# Minibinder design against Cas2

The target is the CRISPR-associated endoribonuclease Cas2 from Saccharopolyspora.

Target sequence: MRRHRYLVAYDIRDPRRLRLVAKKMEDFGDRTQYSVFLCDLTRADVADMTRALLTVIDSTIDRILIVDLGSGDSDSRFEFLGRRHGLPTTGHRVL

Starting binder sequence: MSEEDKEFDKFQKKLMDILSAYKQGKISSKEAKEELEKLLEEVKKSKYNFDMLPDIIKVLMKRV

Backbone model:
Amino acid sequence: MRRHRYLVAYDIRDPRRLRLVAKKMEDFGDRTQYSVFLCDLTRADVADMTRALLTVIDSTIDRILIVDLGSGDSDSRFEFLGRRHGLPTTGHRVL
Amino acid sequence: MSEEDKEFDKFQKKLMDILSAYKQGKISSKEAKEELEKLLEEVKKSKYNFDMLPDIIKVLMKRV
């Protein structure tokens, strides 16, 4: 299954939900900023992550943005971006 | 839809457009960084607190 890199950013309006979201995100990637995780995921993993996050967030006030950085070698992120012309403009999500 | 939500959606669309143009080869790394910097400043001027946006934009500036 092909893996892509994703940045997942969130704004969670309740401290208890924020803790739960951060904890769940540790199953999927590594924190790079206070509210941003870098994840290396298959499409099935993204579905699992989305499903897990939806069990916790309040979709009326919480925000999650998922940015698809594309597939590639962990050593050459910029090289990979240059090779993936035509990626969907919806390579990110707001939950 | 609240005014805050409309403003967030506006910034998200601008971010998506910059990233799409970069990945399609329509703009260079330098141009993408410049557009991301402009967007970051626009977000910082908002009366709403969208802390997640500056955070993700800064990460993206290092990756384009």

Nothing was tested at the bench, so all structures and binding effects here are model predictions.

Step 1. With isoleucine in place of Leu15, glutamate in place of Met16 and glutamine in place of Arg63, the binder is expected to be weaker than the starting design. Gln63 hydrogen-bonds to target Arg5, relieving a like-charge pairing, and Ile15 and Glu16 reach target Phe78. However, the binder shifts and its Glu4 loses salt bridges to target Arg13 and Arg63.

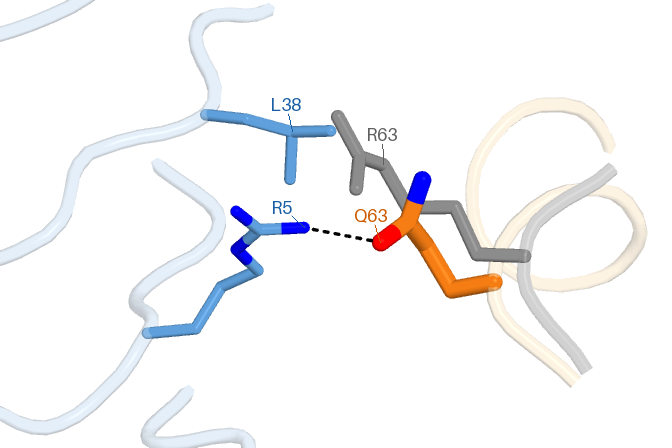
Glutamine in place of binder Arg63 near target Arg5 and Leu38, with the old side chain gray (overlaid on the new pose), the new one orange and target residues blue. These views use one predicted model apiece and draw its polar contacts as dashes; the description keeps to bonds found in a majority of the models.

Step 2. Lysine in place of Met52, leucine in place of Val59 and phenylalanine in place of Arg63 are strongly disfavored by the calculation. No reliable binding arrangement emerges. Met52 normally nestles against target Ala9, Tyr10, Ile64 and Leu65, a largely nonpolar site that probably suits a charge poorly.

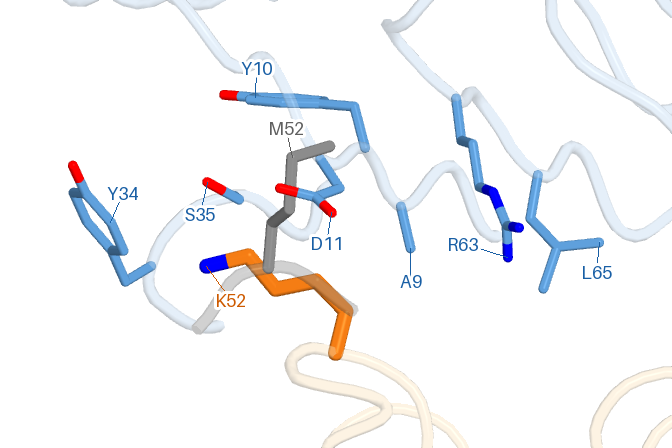
Lysine in place of binder Met52, with target Ala9, Tyr10, Asp11 and Leu65.

Step 3. Isoleucine in place of Leu19, arginine in place of Lys23 and asparagine in place of Arg63 give a much weaker predicted binder. The pose shifts: Ile19 only grazes the target, Arg23 meets target Leu69, and Asn63 keeps target Leu38. Binder Glu4 again loses target Arg13, though that alone may not explain the drop.

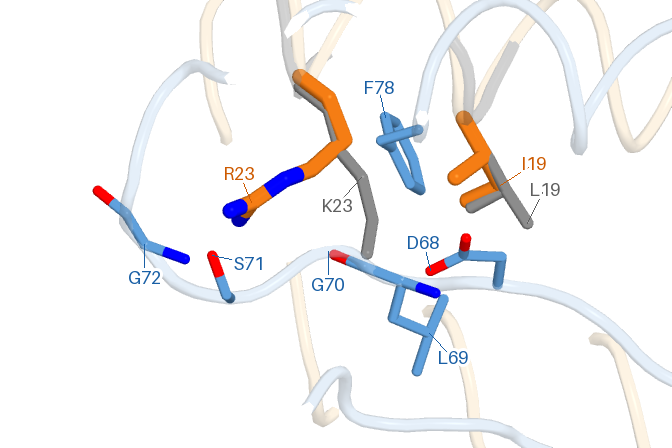
Arginine in place of binder Lys23 and isoleucine in place of Leu19, near target Asp68 and Leu69.

Step 4. Tryptophan in place of Glu4, tyrosine in place of Gly25 and aspartate in place of Arg63 are disfavored. The binder sits differently, with Tyr25 making no lasting contact. Asp63 pairs with target Arg5, but Trp4 exchanges two salt bridges for contact with target Gly86, plausibly a poor trade.

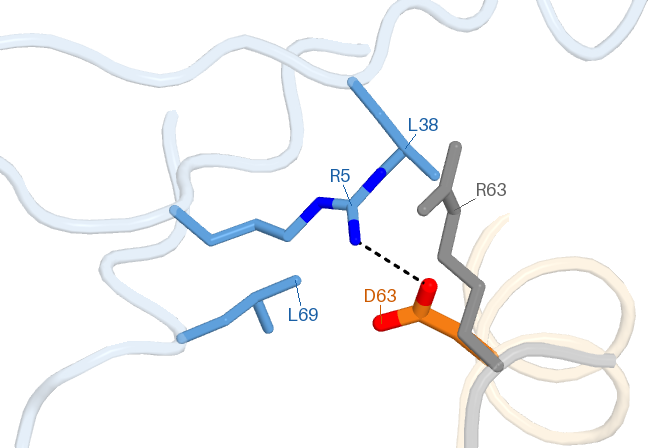
Aspartate in place of binder Arg63, with target Arg5, Leu38 and Leu69.

Step 5. With alanine in place of Gln12, lysine in place of Met16 and leucine in place of Ile56, the design is expected to be a much stronger binder. It becomes the running best, carrying all three forward. Leu56 retains target Leu7, Ala9 and Leu65. The pose shifts, bringing Ala12 and binder Phe8 against target Phe80, Lys16 against target Phe78, and binder Asp5 into a salt bridge with target Arg83. Covering these aromatic rings probably helps, but no mutation can be credited alone.

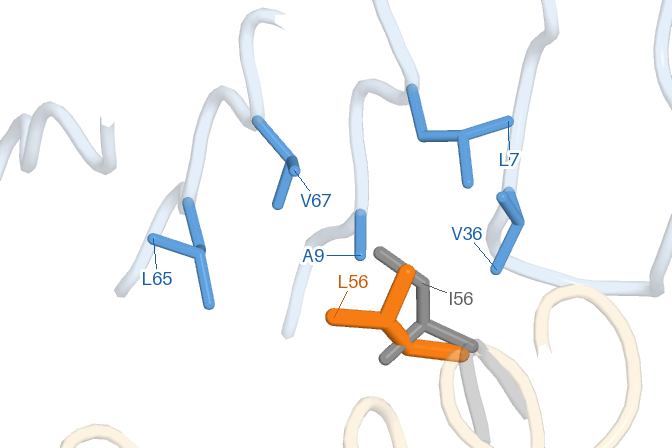
Leucine in place of binder Ile56, with target Leu7, Ala9, Val36 and Leu65.

Step 6. The calculation strongly disfavors glutamate in place of Asp5, histidine in place of Phe8 and arginine in place of Leu15. It cannot place the variant with confidence. Phe8 and Leu15 cover target Phe80 and Phe78 in the running best, and more polar replacements may serve those rings poorly.

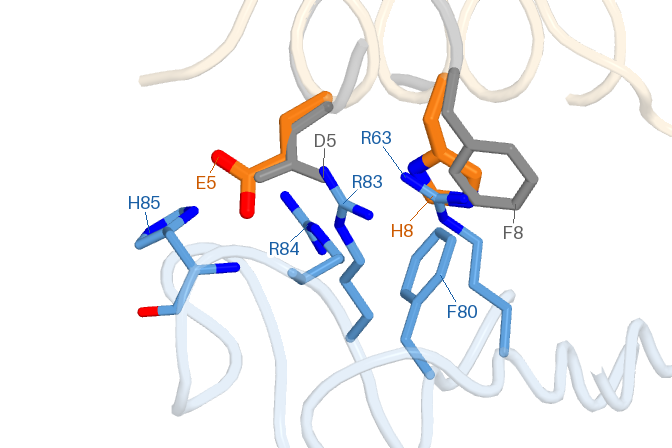
Glutamate in place of binder Asp5 and histidine in place of Phe8, overlaid on the earlier pose near target Arg63, Phe80 and Arg83.

Step 7. Glutamate in place of Phe8 and glutamate in place of Lys62 make for a much weaker predicted binder. Glu8 forms a salt bridge with target Arg63, but binder Glu4 loses its own, and position 8 leaves target Phe80. Lys62 had only brushed the target, so the missing ring is the likelier cause.

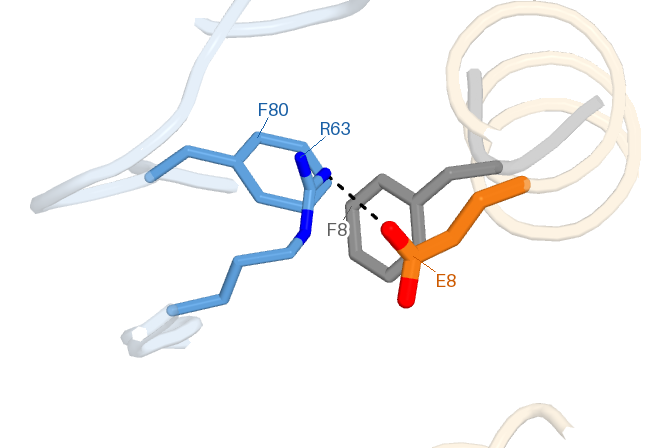
Glutamate in place of binder Phe8, with target Arg63 and Phe80.

Step 8. Glycine in place of Asp5, isoleucine in place of Phe50 and tyrosine in place of Leu56 are heavily disfavored. The model finds no dependable pose. Glycine cannot keep the salt bridges to target Arg63 and Arg83, and tyrosine may crowd target Leu7, Ala9 and Leu65.

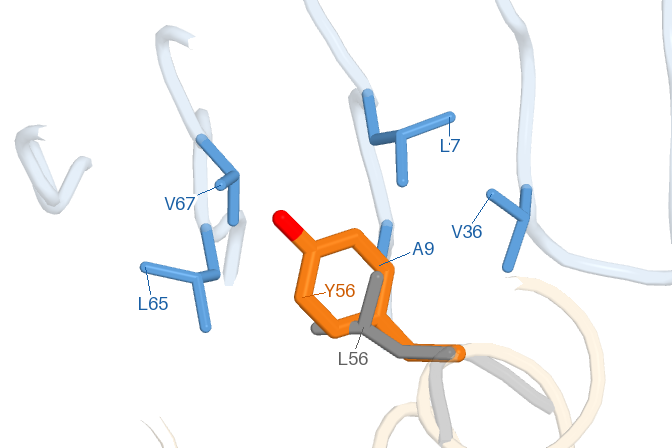
Tyrosine in place of binder Leu56, overlaid on the earlier pose near target Leu7, Ala9 and Leu65.

Step 9. A much weaker binder is expected with aspartate in place of Leu15, valine in place of Phe50 and leucine in place of Met52. Its placement is uncertain. Aspartate would put a charge by target Phe78, and branched leucine may fit less well than flexible methionine around target Ala9 and Tyr10.

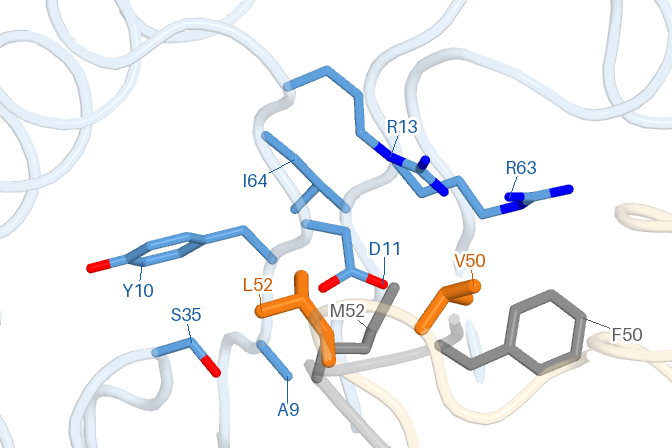
Leucine in place of binder Met52 and valine in place of Phe50, overlaid on the earlier pose near target Ala9, Tyr10 and Asp11.

Step 10. Tyrosine in place of Asp9, valine in place of Leu15 and methionine in place of Phe50 leave the prediction about level, and none is kept. Tyr9 gives up a salt bridge with target Arg84 to lie against target Phe80 and Arg93, while Val15 still touches target Phe78. Salt bridges to target Arg13 and Arg63 pass from binder Glu4 to Asp51.

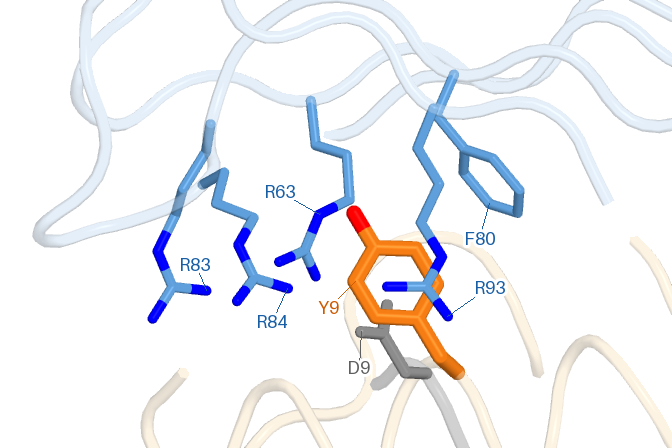
Tyrosine in place of binder Asp9, with target Phe80, Arg84 and Arg93.

Step 11. Isoleucine in place of Ala12 and tyrosine in place of Leu56 are strongly disfavored. As with Tyr56 in step 8, no trustworthy pose results. This again suggests too little room beside target Leu7, Ala9 and Leu65, although Ile12 could contribute.

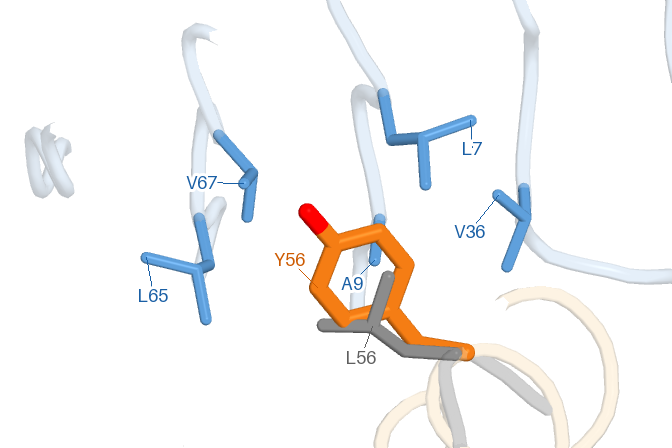
Tyrosine in place of binder Leu56, overlaid on the earlier pose near target Leu7, Val36 and Leu65.

Step 12. With glutamate in place of Ala12 and asparagine in place of Lys62, predicted binding is essentially unchanged, and the running best stands. Glu12 takes over target Arg83 from binder Asp5, while Asn62 makes no steady contact. Binder Leu15 and Lys16 replace Ala12 and Phe8 on target Phe80, so gains and losses may cancel.

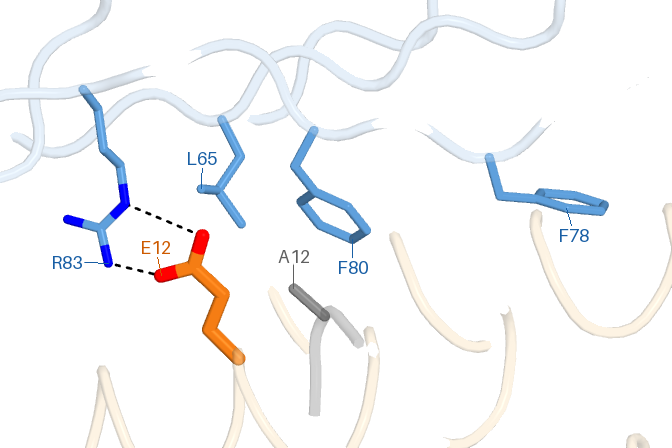
Glutamate in place of binder Ala12, with target Phe80 and Arg83.

Step 13. Tryptophan in place of Lys16, glutamine in place of Asn49 and tyrosine in place of Asp51 yield a weaker predicted binder. Trp16 leaves target Phe78 and just skims target His92. Tyr51 removes a like-charge pairing with target Asp11, but binder Asp55 loses its hydrogen bonds to target Ser35.

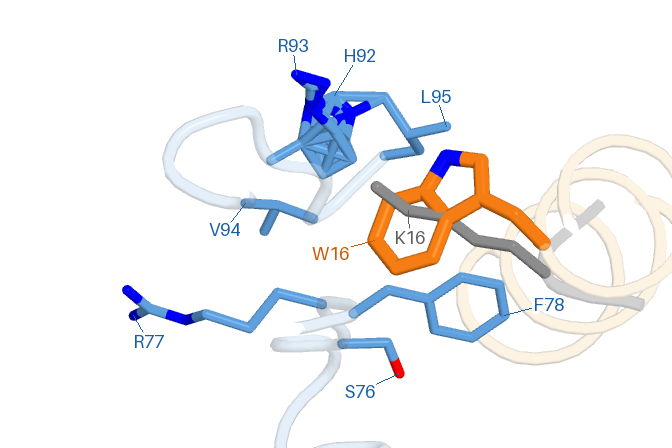
Tryptophan in place of binder Lys16, with target Phe78 and His92.

Step 14. Tryptophan in place of Asp9 and phenylalanine in place of Lys16 are sharply disfavored. Phe16 keeps target Phe78, while Trp9 trades target Arg84 for His85, Leu87 and Pro88. Binder Ala12 loses target Phe80, though the contacts hardly explain so large a drop.

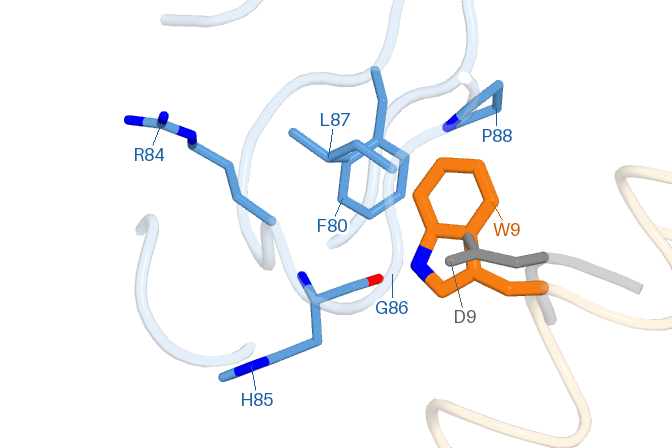
Tryptophan in place of binder Asp9, with target His85, Leu87 and Pro88.

Step 15. With methionine in place of Asp5, arginine in place of Phe8 and asparagine in place of Asp51, the binder is expected to be far weaker. Met5 cannot pair with target Arg63 or Arg83, and Arg8 brings a positive charge beside the former, probably repelling it. The pose shifts, and Asn51 loses its backbone hydrogen bond to target Asp11.

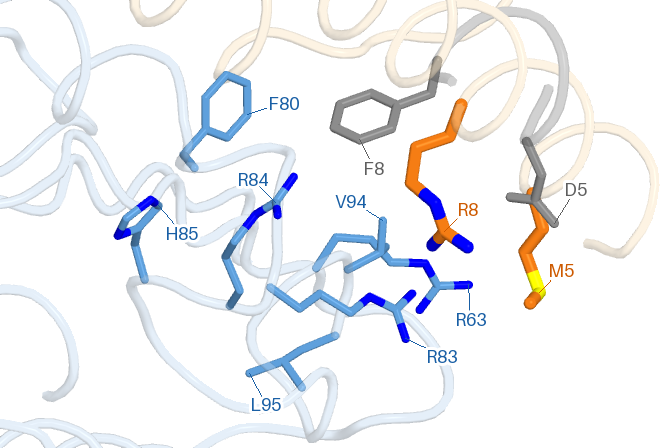
Arginine in place of binder Phe8 and methionine in place of Asp5, with target Arg63, Phe80 and Arg83.

Step 16. Tyrosine in place of Asp9 and asparagine in place of Ser20 are favored by the calculation, and both enter the running best. Tyr9 rests against target Phe80, His85 and Arg93 and hydrogen-bonds to His85. Ser20 had scarcely reached target Asp75, whereas the longer Asn20 contacts it and hydrogen-bonds to the backbone of target Ser76. Tyr9 brought no net gain with other partners in step 10, so its own share is uncertain.

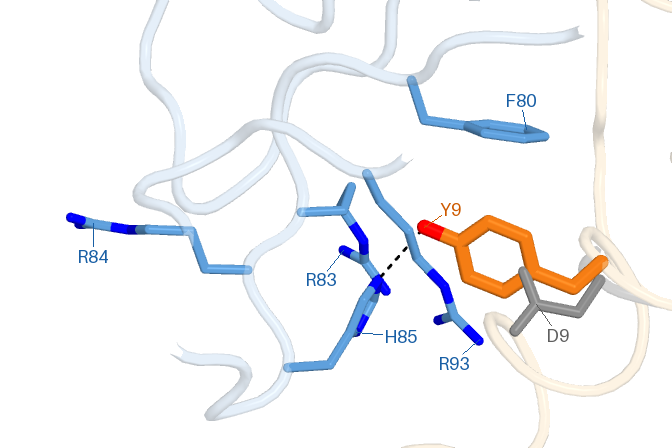
Tyrosine in place of binder Asp9, with target Phe80, His85 and Arg93.

Step 17. Aspartate in place of Tyr9 and glycine in place of Asp51 give a weaker predicted binder. Asp9 regains target Arg84 but gives up the ring contacts and the hydrogen bond to target His85. This fits a useful role for tyrosine, although Gly51 might also destabilize its helix.

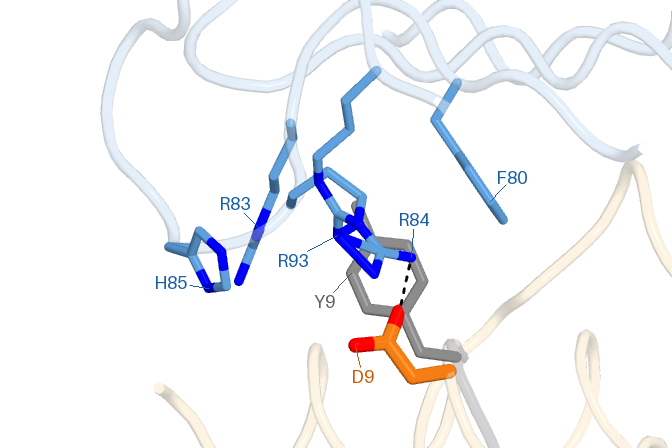
Aspartate in place of binder Tyr9, with target Phe80, Arg84 and His85.

Step 18. The calculation heavily disfavors glycine in place of Ala12, arginine in place of Lys13 and methionine in place of Phe50. Arg13, like the lysine, only brushes target Leu95, and Met50 has no lasting contact. Gly12 loses target Phe80 and may loosen the first helix, while binder Glu4 loses target Arg63.

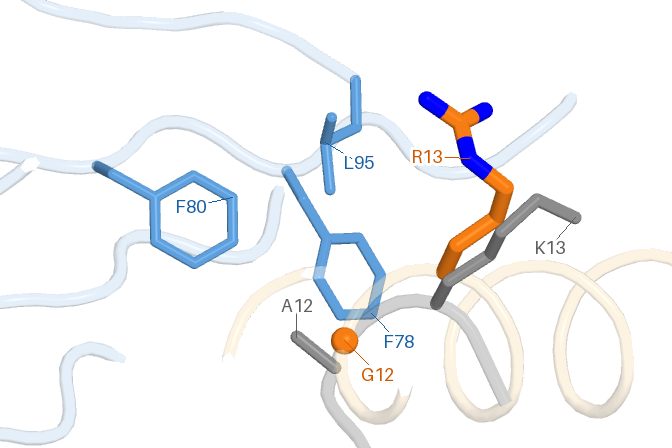
Glycine in place of binder Ala12 and arginine in place of Lys13, with target Phe78, Phe80 and Leu95.

The overall best is the step 16 design, with Tyr9, Ala12, Lys16, Asn20 and Leu56. Its interface is modelled with confidence, and it is expected to be a much stronger binder than the start.

Final binder sequence: MSEEDKEFYKFAKKLKDILNAYKQGKISSKEAKEELEKLLEEVKKSKYNFDMLPDLIKVLMKRV

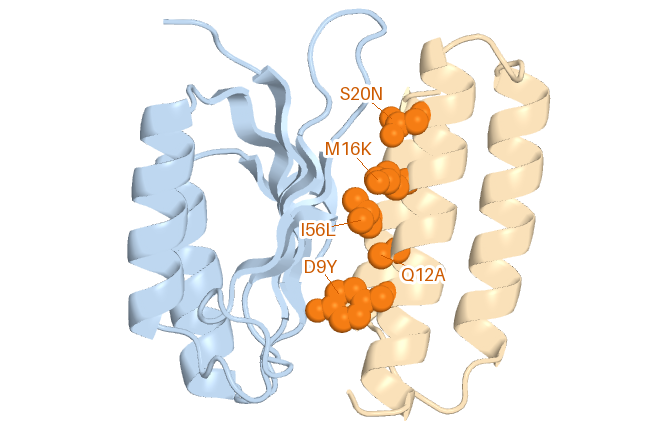
The final complex, with the target pale blue, the binder pale orange and the mutated side chains as orange spheres.

The predictions favor nonpolar side chains over two patches on the target's strands. Binder Met52, Leu56, Val59 and Leu60 cover the patch around target Leu7, Ala9 and Leu65. Binder Phe8, Tyr9, Ala12, Leu15 and Lys16 cover target Phe78 and Phe80, with valine at 15 and glutamate at 12 tolerated in the combinations tried.

Around these patches, the predictions favor acids at binder positions 4 and 5 facing target Arg13, Arg63 and Arg83. They also favor hydrogen-bonding side chains: binder Asp55 at target Ser35, and binder Asn20, Lys23 and Gln24 along the target loop around Asp75 and Ser76.

Judging from combined mutations, the binder changes to avoid are charges at 8, 15 or 52, glycine at 12, aromatics at 16 and tyrosine at 56. Relieving a like-charge pairing is not enough by itself, since every variant replacing binder Asp51 or Arg63 is disfavored.